The target is the DUF4219 domain-containing protein of Collybiopsis confluens.

Target sequence: MSETMKFAKLSNSNYNDWKSDMQAHLGEHGLWRLVCGKEPMPTKADLVKDWETKAIKAASKIYLAVGQDQKVHIREFLEDPVAMWKKLESVHVSKKPVARFNAYDDLFTISKKEDETLMDLSTRVTEAMAKIKNLRPAKFTVDELDKELEAT

Starting nanobody, numbered sequentially along the chain: QVQLQESGGGLVQAGDSLRLSCAASGRTSSLPNMGWFRQAPGKEREFVAGITSVFDDTHYADFVKGRFTISRDNVKNTVYLQMNSLKPEDTAVYYCAAIRYYRDDFSPEAYRYWGQGTQVTVSS

This is the structural model for those sequences.
Amino acid sequence: MSETMKFAKLSNSNYNDWKSDMQAHLGEHGLWRLVCGKEPMPTKADLVKDWETKAIKAASKIYLAVGQDQKVHIREFLEDPVAMWKKLESVHVSKKPVARFNAYDDLFTISKKEDETLMDLSTRVTEAMAKIKNLRPAKFTVDELDKELEAT
Amino acid sequence: QVQLQESGGGLVQAGDSLRLSCAASGRTSSLPNMGWFRQAPGKEREFVAGITSVFDDTHYADFVKGRFTISRDNVKNTVYLQMNSLKPEDTAVYYCAAIRYYRDDFSPEAYRYWGQGTQVTVSS
């Protein structure tokens, strides 16, 4: 049914969900390999213009997908989608101590809603636990987290 | 066109300190990756230290072992390398390097712009 995929713009509270949705959106348009760094600017001069067109397209999509309060973080990188993506990651992931506290608080206060099925509740619990897992410090935690980050 | 100019090299004694500077000029409004490489005679160019403008993330080669510190003045587009506890094995030509578009890659092949180099010589 969805002929146009929409998702919430990036805010201070939704980075993990936004990251997944934005990555999927960029992938749908053939831009994710460029944004994640696996399609770097080519060395042959006659290929650079086409690459830069893709880069600007990706940067524009990221810029339009962030809330107004987030634009300050990426304003200096408007034609560099890899830098934009990395900057947003550094802003939202580097606040891990506070975000980890809030993620644990969310999990500890989770309760079943009146109209919610057990499947829906299980999904919310799983998402809350995934949020905590994704906020663990990379330097301190298991090597699998480092490998998972490198695979993306 | 971006131009990189290194300065601050010279001859020093083992155990001394030295500070290298790299000033970027030209179309320099955004150089998200800057770093230092070195090349001793008969050896391949090797990574020393790198810094990104995205979040002041710094990276060091293993041989640095806390002796060197990289820093950046984003207003001046200048990168510094503070080199402490210098050893004769640190003798090399030191090159400043930069990338126009951000990459999480510190190999020499990733860097597009290079300075002419500054000689650092550490005598025993």

Nothing here has been measured; all structures and effects on binding are a model's predictions.

## Variant 1: Y101L

With Y101L, the binder is predicted to hold the target far less firmly than the starting design does. In CDR3, Y101 lies against the target's M41, W51 and D80 and hydrogen-bonds to E52. The leucine variant cannot be placed reliably on the target. Leucine lacks both the broad ring and the hydroxyl, which may matter in this setting. Y101 stays.

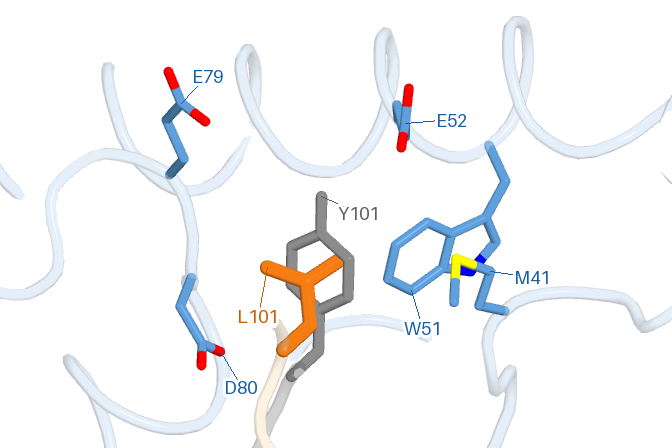
Y101L beside the target's M41, W51, E52 and D80, with the old side chain gray, the new one orange and target residues blue. In every panel, a dashed line is a polar contact in that particular model; the text goes by what most predictions agree on, which may be fewer bonds.

## Variant 2: P32K + Y102K + R103F

The predicted affinity conferred by P32K + Y102K + R103F falls far below that of the starting design, and the edits are dropped. P32 in CDR1 and R103 in CDR3 only graze the target's D80 and P40, respectively. Y102 does more, resting against the target's V82, A83 and K86 while its backbone hydrogen-bonds to D80. No dependable pose emerges for the variant. A lysine next to the target's K86 could be repelled, though any of the edits may be responsible.

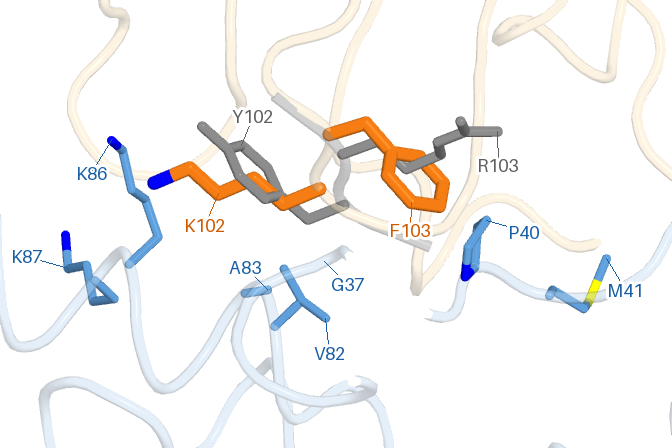
Y102K and R103F laid onto the earlier pose, near the target's P40, V82, A83 and K86.

## Variant 3: Y102T + R103K + R112Y

The Y102T + R103K + R112Y variant is modelled as a far weaker binder than the starting design, which stands. Its position on the target is uncertain. The binder's R103 and R112 have only marginal contacts to lose, with the target's P40 and M41. Suspicion therefore falls on Y102T, since threonine is too short to cover the helix surface as tyrosine does, but that edit is not tested alone.

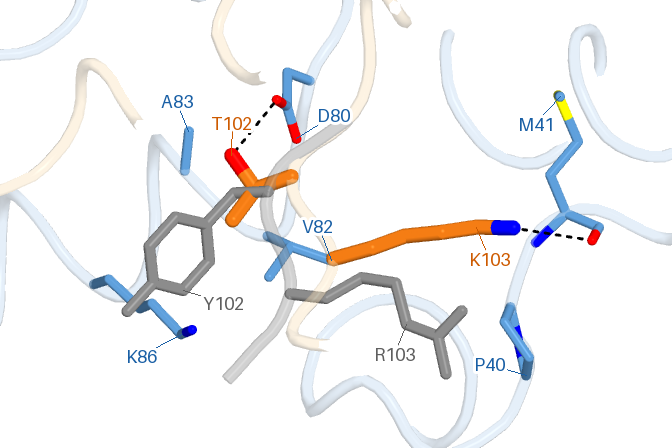
Y102T and R103K with the target's P40, D80, V82, A83 and K86.

## Variant 4: R112N

The R112N variant is predicted to bind the target better, and becomes the best design so far. The edit replaces a long, positive CDR3 side chain with a short, neutral one. Both merely brush the target's M41, so the contacts do not explain the gain.

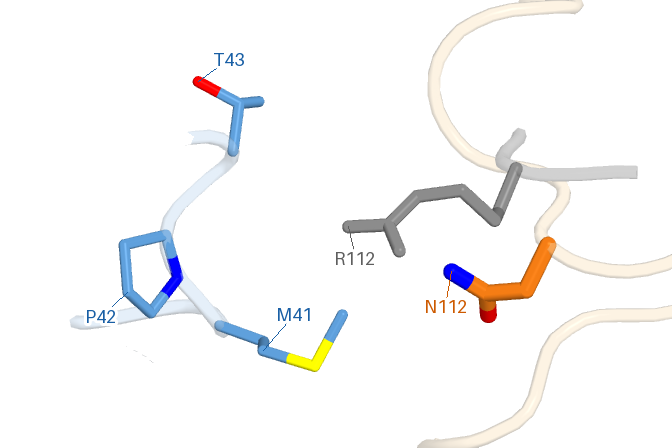
R112N near the target's M41, P42 and T43.

## Variant 5: S30D

Applied to this binder, S30D is predicted to be detrimental to binding. In CDR1, S30 lightly touches the target's E76 and F77. Aspartate brings a negative charge close to the target's E79, and repulsion from this acidic loop is the likely cost. Serine is kept.

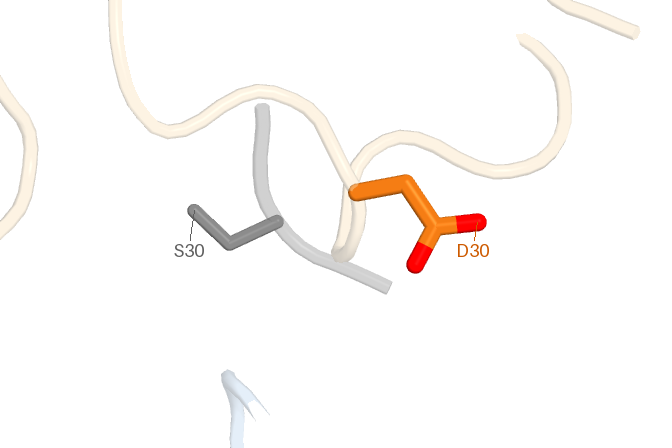
S30D with the old binder laid onto the new pose and no target residue close enough to be drawn.

## Variant 6: Y101L + D104E

With Y101L + D104E, the binder is expected to hold the target far more firmly, and both edits join R112N in the best design so far. The pose shifts. L101 gives up tyrosine's contacts with the target's M41 and E52, keeps W51 and D80, and reaches L34, A55 and V82, a largely nonpolar patch suited to leucine. D104 has no lasting contact, whereas E104, one methylene longer, forms a salt bridge with the target's K86.

Elsewhere in the binder, R27 gains a salt bridge to E79, R100 settles against M41 and W51, and V54 leaves K86. Y101L alone fared badly in the starting design, so its value appears to depend on context, whether that is E104, N112 or both.

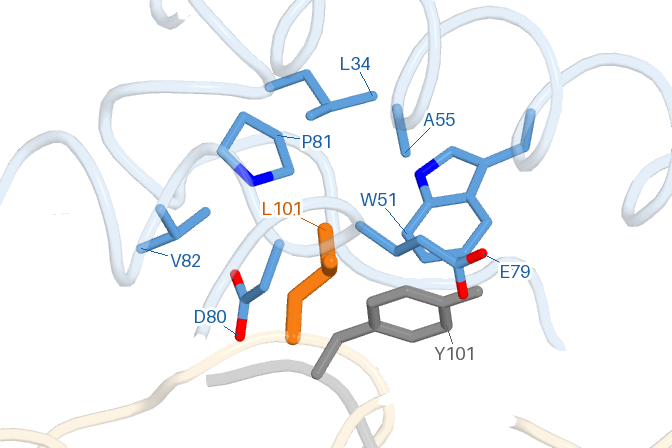
Y101L among the target's L34, W51, A55, D80 and V82.

## Variant 7: F55T + L101S

The computed affinity conferred by F55T + L101S trails that of the best design so far by a wide margin, and neither edit is kept. In CDR2, F55 spans the target's K86 and S90, while threonine reaches only K86. S101 retains the target's W51 and V82 and hydrogen-bonds to D80, but loses L34 and A55. New contacts by the binder's S30, P32 and V54 apparently cannot make up for shrinking two hydrophobic side chains.

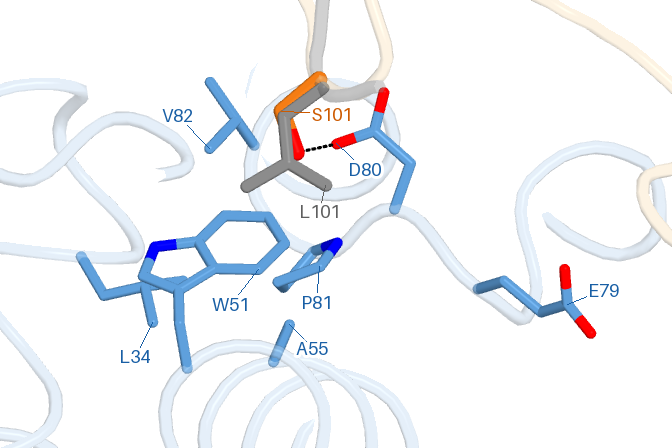
L101S among the target's L34, W51, A55, D80 and V82.

## Variant 8: V54I + D57E + I99D

The V54I + D57E + I99D variant is predicted to be a far weaker binder than the best design so far, and is discarded without yielding a trustworthy pose. V54 in CDR2 fits against the target's F77, A83 and K87, where isoleucine might be crowded. The binder's D57 and I99 have no persistent target contact, although a charge in place of I99 could disturb the base of CDR3. These possibilities cannot be separated here.

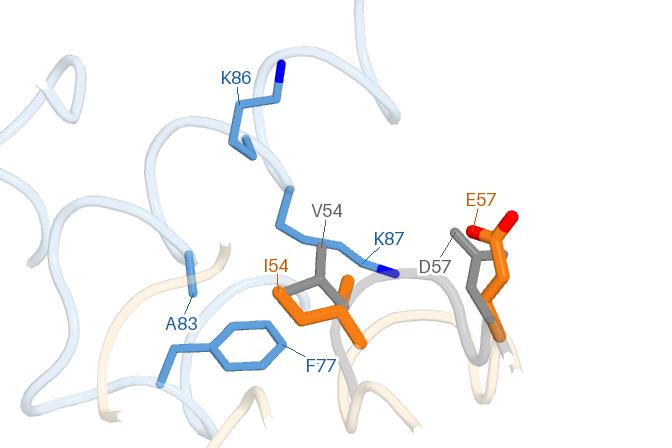
V54I and D57E laid onto the earlier pose, with the target's F77, A83, K86 and K87.

## Variant 9: S29V + I99S

The S29V + I99S variant is predicted to bind far worse, so the best design so far is unchanged. S29 in CDR1 skims the target's E76 and E79, while valine makes no consistent contact. Residue 99 stays off the target, yet the binder's L101 loses its contact with the target's L34. These small changes hardly account for so large a drop. I99 may support CDR3 from within the binder.

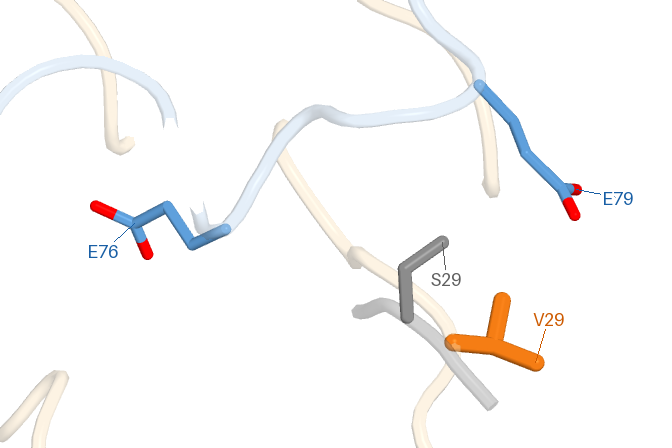
S29V near the target's E76 and E79.

## Variant 10: S30P + L101K + Y113I

Applied to this binder, S30P + L101K + Y113I is predicted to be very harmful to binding, and is set aside. The model finds no convincing placement. Lysine would put a charge into the largely nonpolar site around the target's L34, W51 and V82. Isoleucine removes the Y113 ring that rests on the target's M41, and proline restricts the CDR1 backbone near E76. Each could contribute.

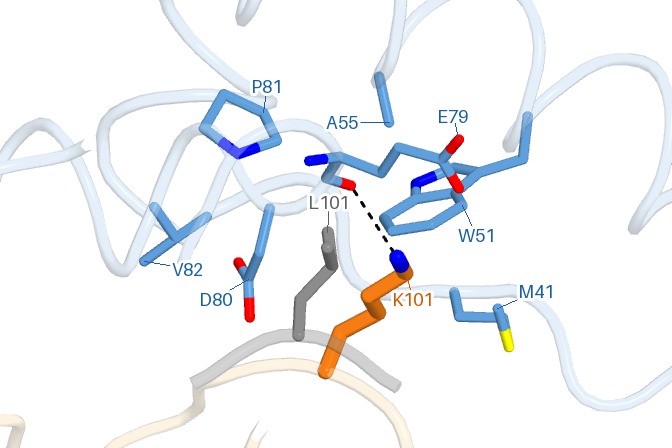
L101K among the target's M41, W51, A55, D80 and V82.

## Variant 11: R27K + F55M + L101V

With R27K + F55M + L101V, the binder is modelled as holding the target far less firmly, and the edits are not adopted. The pose is unresolved. Although each edit looks conservative, all alter working contacts. R27 in CDR1 bridges the target's E52 and E79, which lysine may do less readily. Methionine lacks the flat ring that F55 lays over K86 and S90, and valine has less reach than L101.

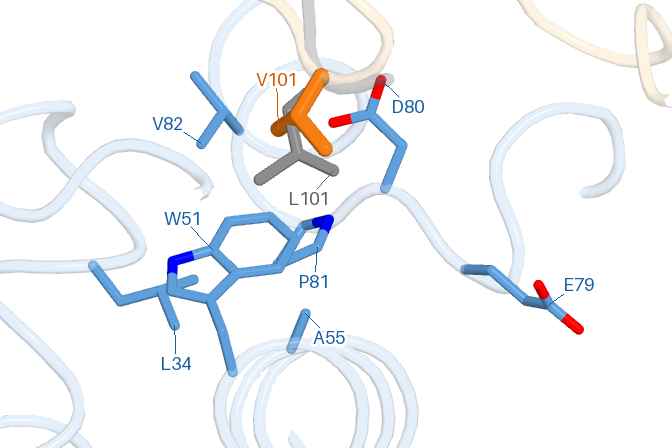
L101V among the target's L34, W51, A55, D80 and V82.

## Variant 12: S53N + E104S

The expected affinity conferred by S53N + E104S is far below that of the best design so far, which remains in place. S53 in CDR2 has only a glancing contact with the target's F77, while E104 pairs with its K86. No reliable complex is obtained. Serine cannot form that salt bridge, a plausible cause, although the larger asparagine may also interfere.

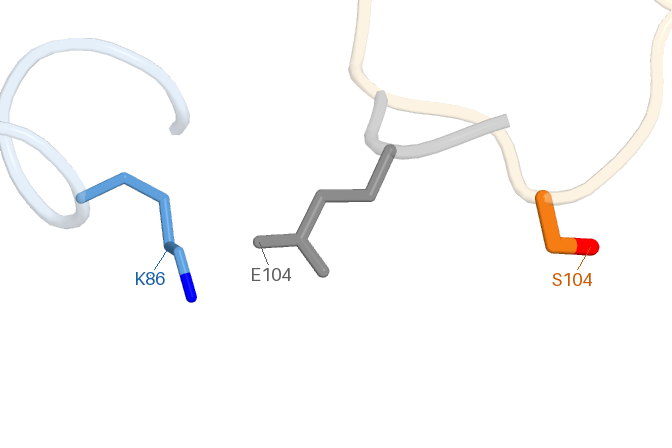
E104S laid onto the earlier pose, beside the target's K86.

## Variant 13: R27K + S30H + N112F

The R27K + S30H + N112F variant is computed to be a far weaker binder than the best design so far, and is dropped. It too has no well-defined pose. The arginine that pairs with the target's E52 and E79 is again replaced. Rings also take the place of the small S30, near the target's E76, and N112, which now lies against M41. Altered charge pairing or crowding could be to blame.

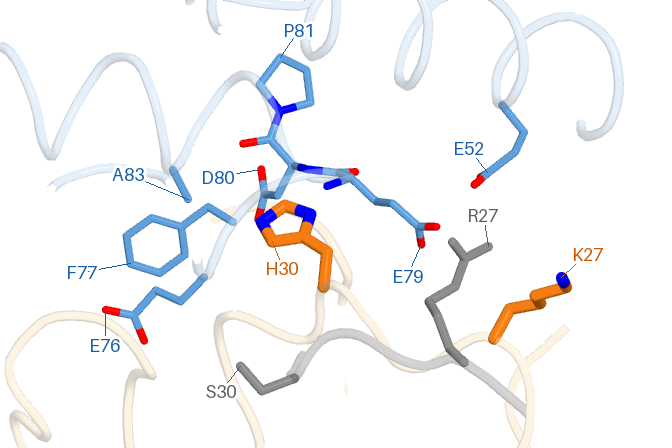
S30H and R27K laid onto the earlier pose, near the target's E52, E76, F77 and E79.

## Variant 14: V54F + N112V

The V54F + N112V variant is expected to bind far worse, and neither edit goes forward. It cannot be positioned with any certainty. Phenylalanine may be too bulky for the space V54 occupies between the target's F77, A83 and K87, while V112 removes the polar amide beside M41. Both enlargements of V54 accompany large predicted losses, though always with other edits.

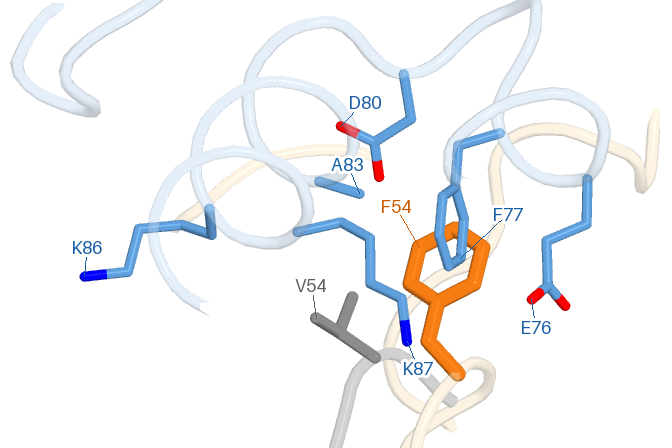
V54F laid onto the earlier pose, among the target's F77, A83, K86 and K87.

## Variant 15: S29V + P32G + D57E

Applied to this binder, S29V + P32G + D57E is predicted to be beneficial for binding, and all three edits enter the best design so far. V29 now lies against the target's E79. G32, like the proline, only grazes D80, and E57 still has no stable target contact.

The neighbouring binder residues gain more. R27 nestles against E52, and S30 meets F77 and forms a backbone-to-backbone hydrogen bond with L78. Glycine may free CDR1 to settle onto this target loop, but no edit is isolated. S29V and D57E each appeared earlier in losing variants that changed I99, which adds to the suspicion that I99 matters.

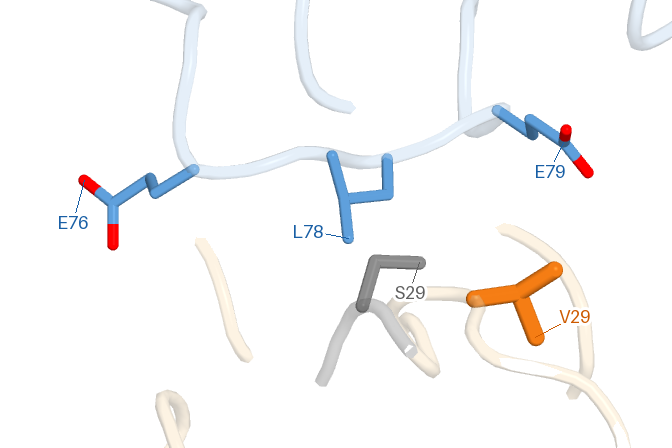
S29V beside the target's E76, L78 and E79.

## Variant 16: S30K + R103I

With S30K + R103I, the binder is predicted to hold the target less firmly, so both edits are left behind. K30 keeps contact with the target's F77 and gains a salt bridge to E76, but loses serine's contact and hydrogen bonds with L78. I103 gives up faint contacts with the target's G37 and P40. The binder's V54 regains K86, while R27 sits less closely against E52 and L101 loses L34. The new charge pair seems a poor trade for the close fit of CDR1.

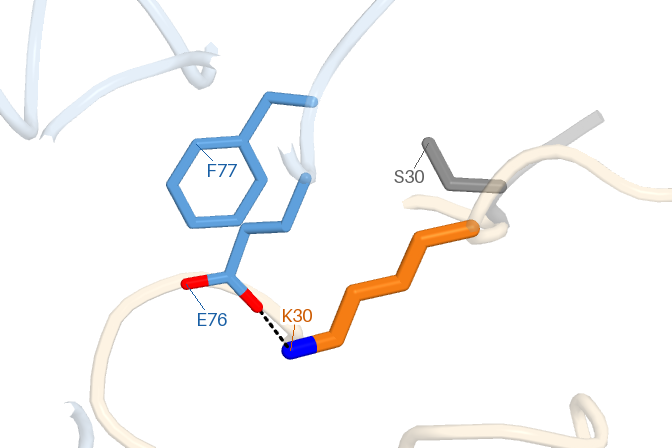
S30K near the target's E76 and F77, with the old binder laid onto the new pose.

## Variant 17: S30R + F55T

The predicted affinity conferred by S30R + F55T trails that of the best design so far, and the edits are not kept. Like lysine, R30 pairs with the target's E76 and touches F77 but loses L78. T55 leaves the target's S90 and scarcely meets K86. The binder's V54 again picks up K86, but R27 loses its salt bridge to E52 and R100 fits less closely against E79. A long side chain at position 30 may displace the loop, though F55T could share the blame.

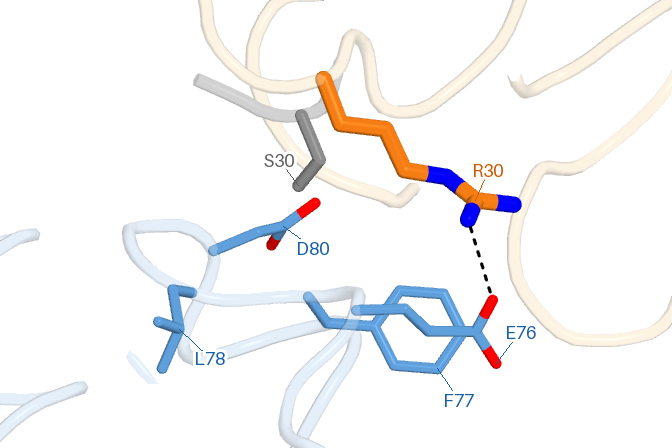
S30R beside the target's E76, F77, L78 and D80.

## What the predictions favor

The best design overall is variant 15, which carries S29V + P32G + D57E + Y101L + D104E + R112N. It has a confidently modelled interface and is predicted to bind far better than the starting nanobody.

Final sequence: QVQLQESGGGLVQAGDSLRLSCAASGRTVSLGNMGWFRQAPGKEREFVAGITSVFDETHYADFVKGRFTISRDNVKNTVYLQMNSLKPEDTAVYYCAAIRLYREDFSPEAYNYWGQGTQVTVSS

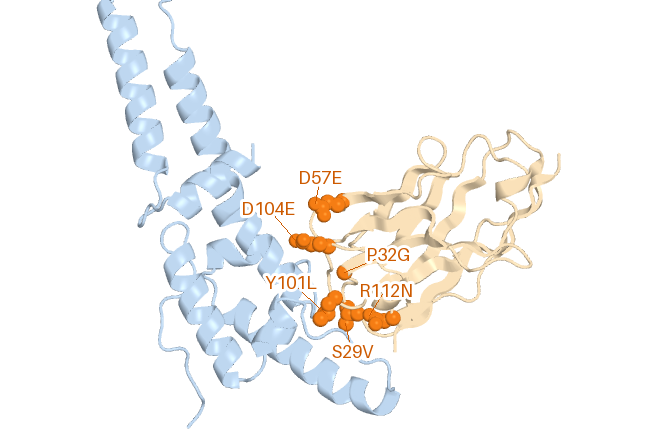
The final complex, with the target pale blue, the binder pale orange and the side chains that differ from the start as orange spheres.

The predictions favor a binder that combines complementary charges with closely fitted nonpolar side chains. Arginines at binder positions 27 and 100 pair with the target's E52 and E79, and glutamate at 104 pairs with K86. In that setting, leucine at 101 suits the patch formed by the target's L34, W51 and V82. Y102 covers V82, A83 and K86 and anchors its backbone to D80, while N112 and Y113 rest against M41.

In CDR2, the favored pair is a compact valine at 54, against the target's F77, A83 and K87, and an aromatic ring at 55, over K86 and S90. In CDR1 it is a small serine at 30, hydrogen-bonded to the backbone of the target's L78, accompanied by V29 and G32.

The predictions argue against an acidic or long basic residue at binder position 30. Less firmly, since these edits come in groups, they also argue against enlarging V54, removing the rings at 55 and 102, making 101 polar, losing the charge at 104, or replacing R27 or I99.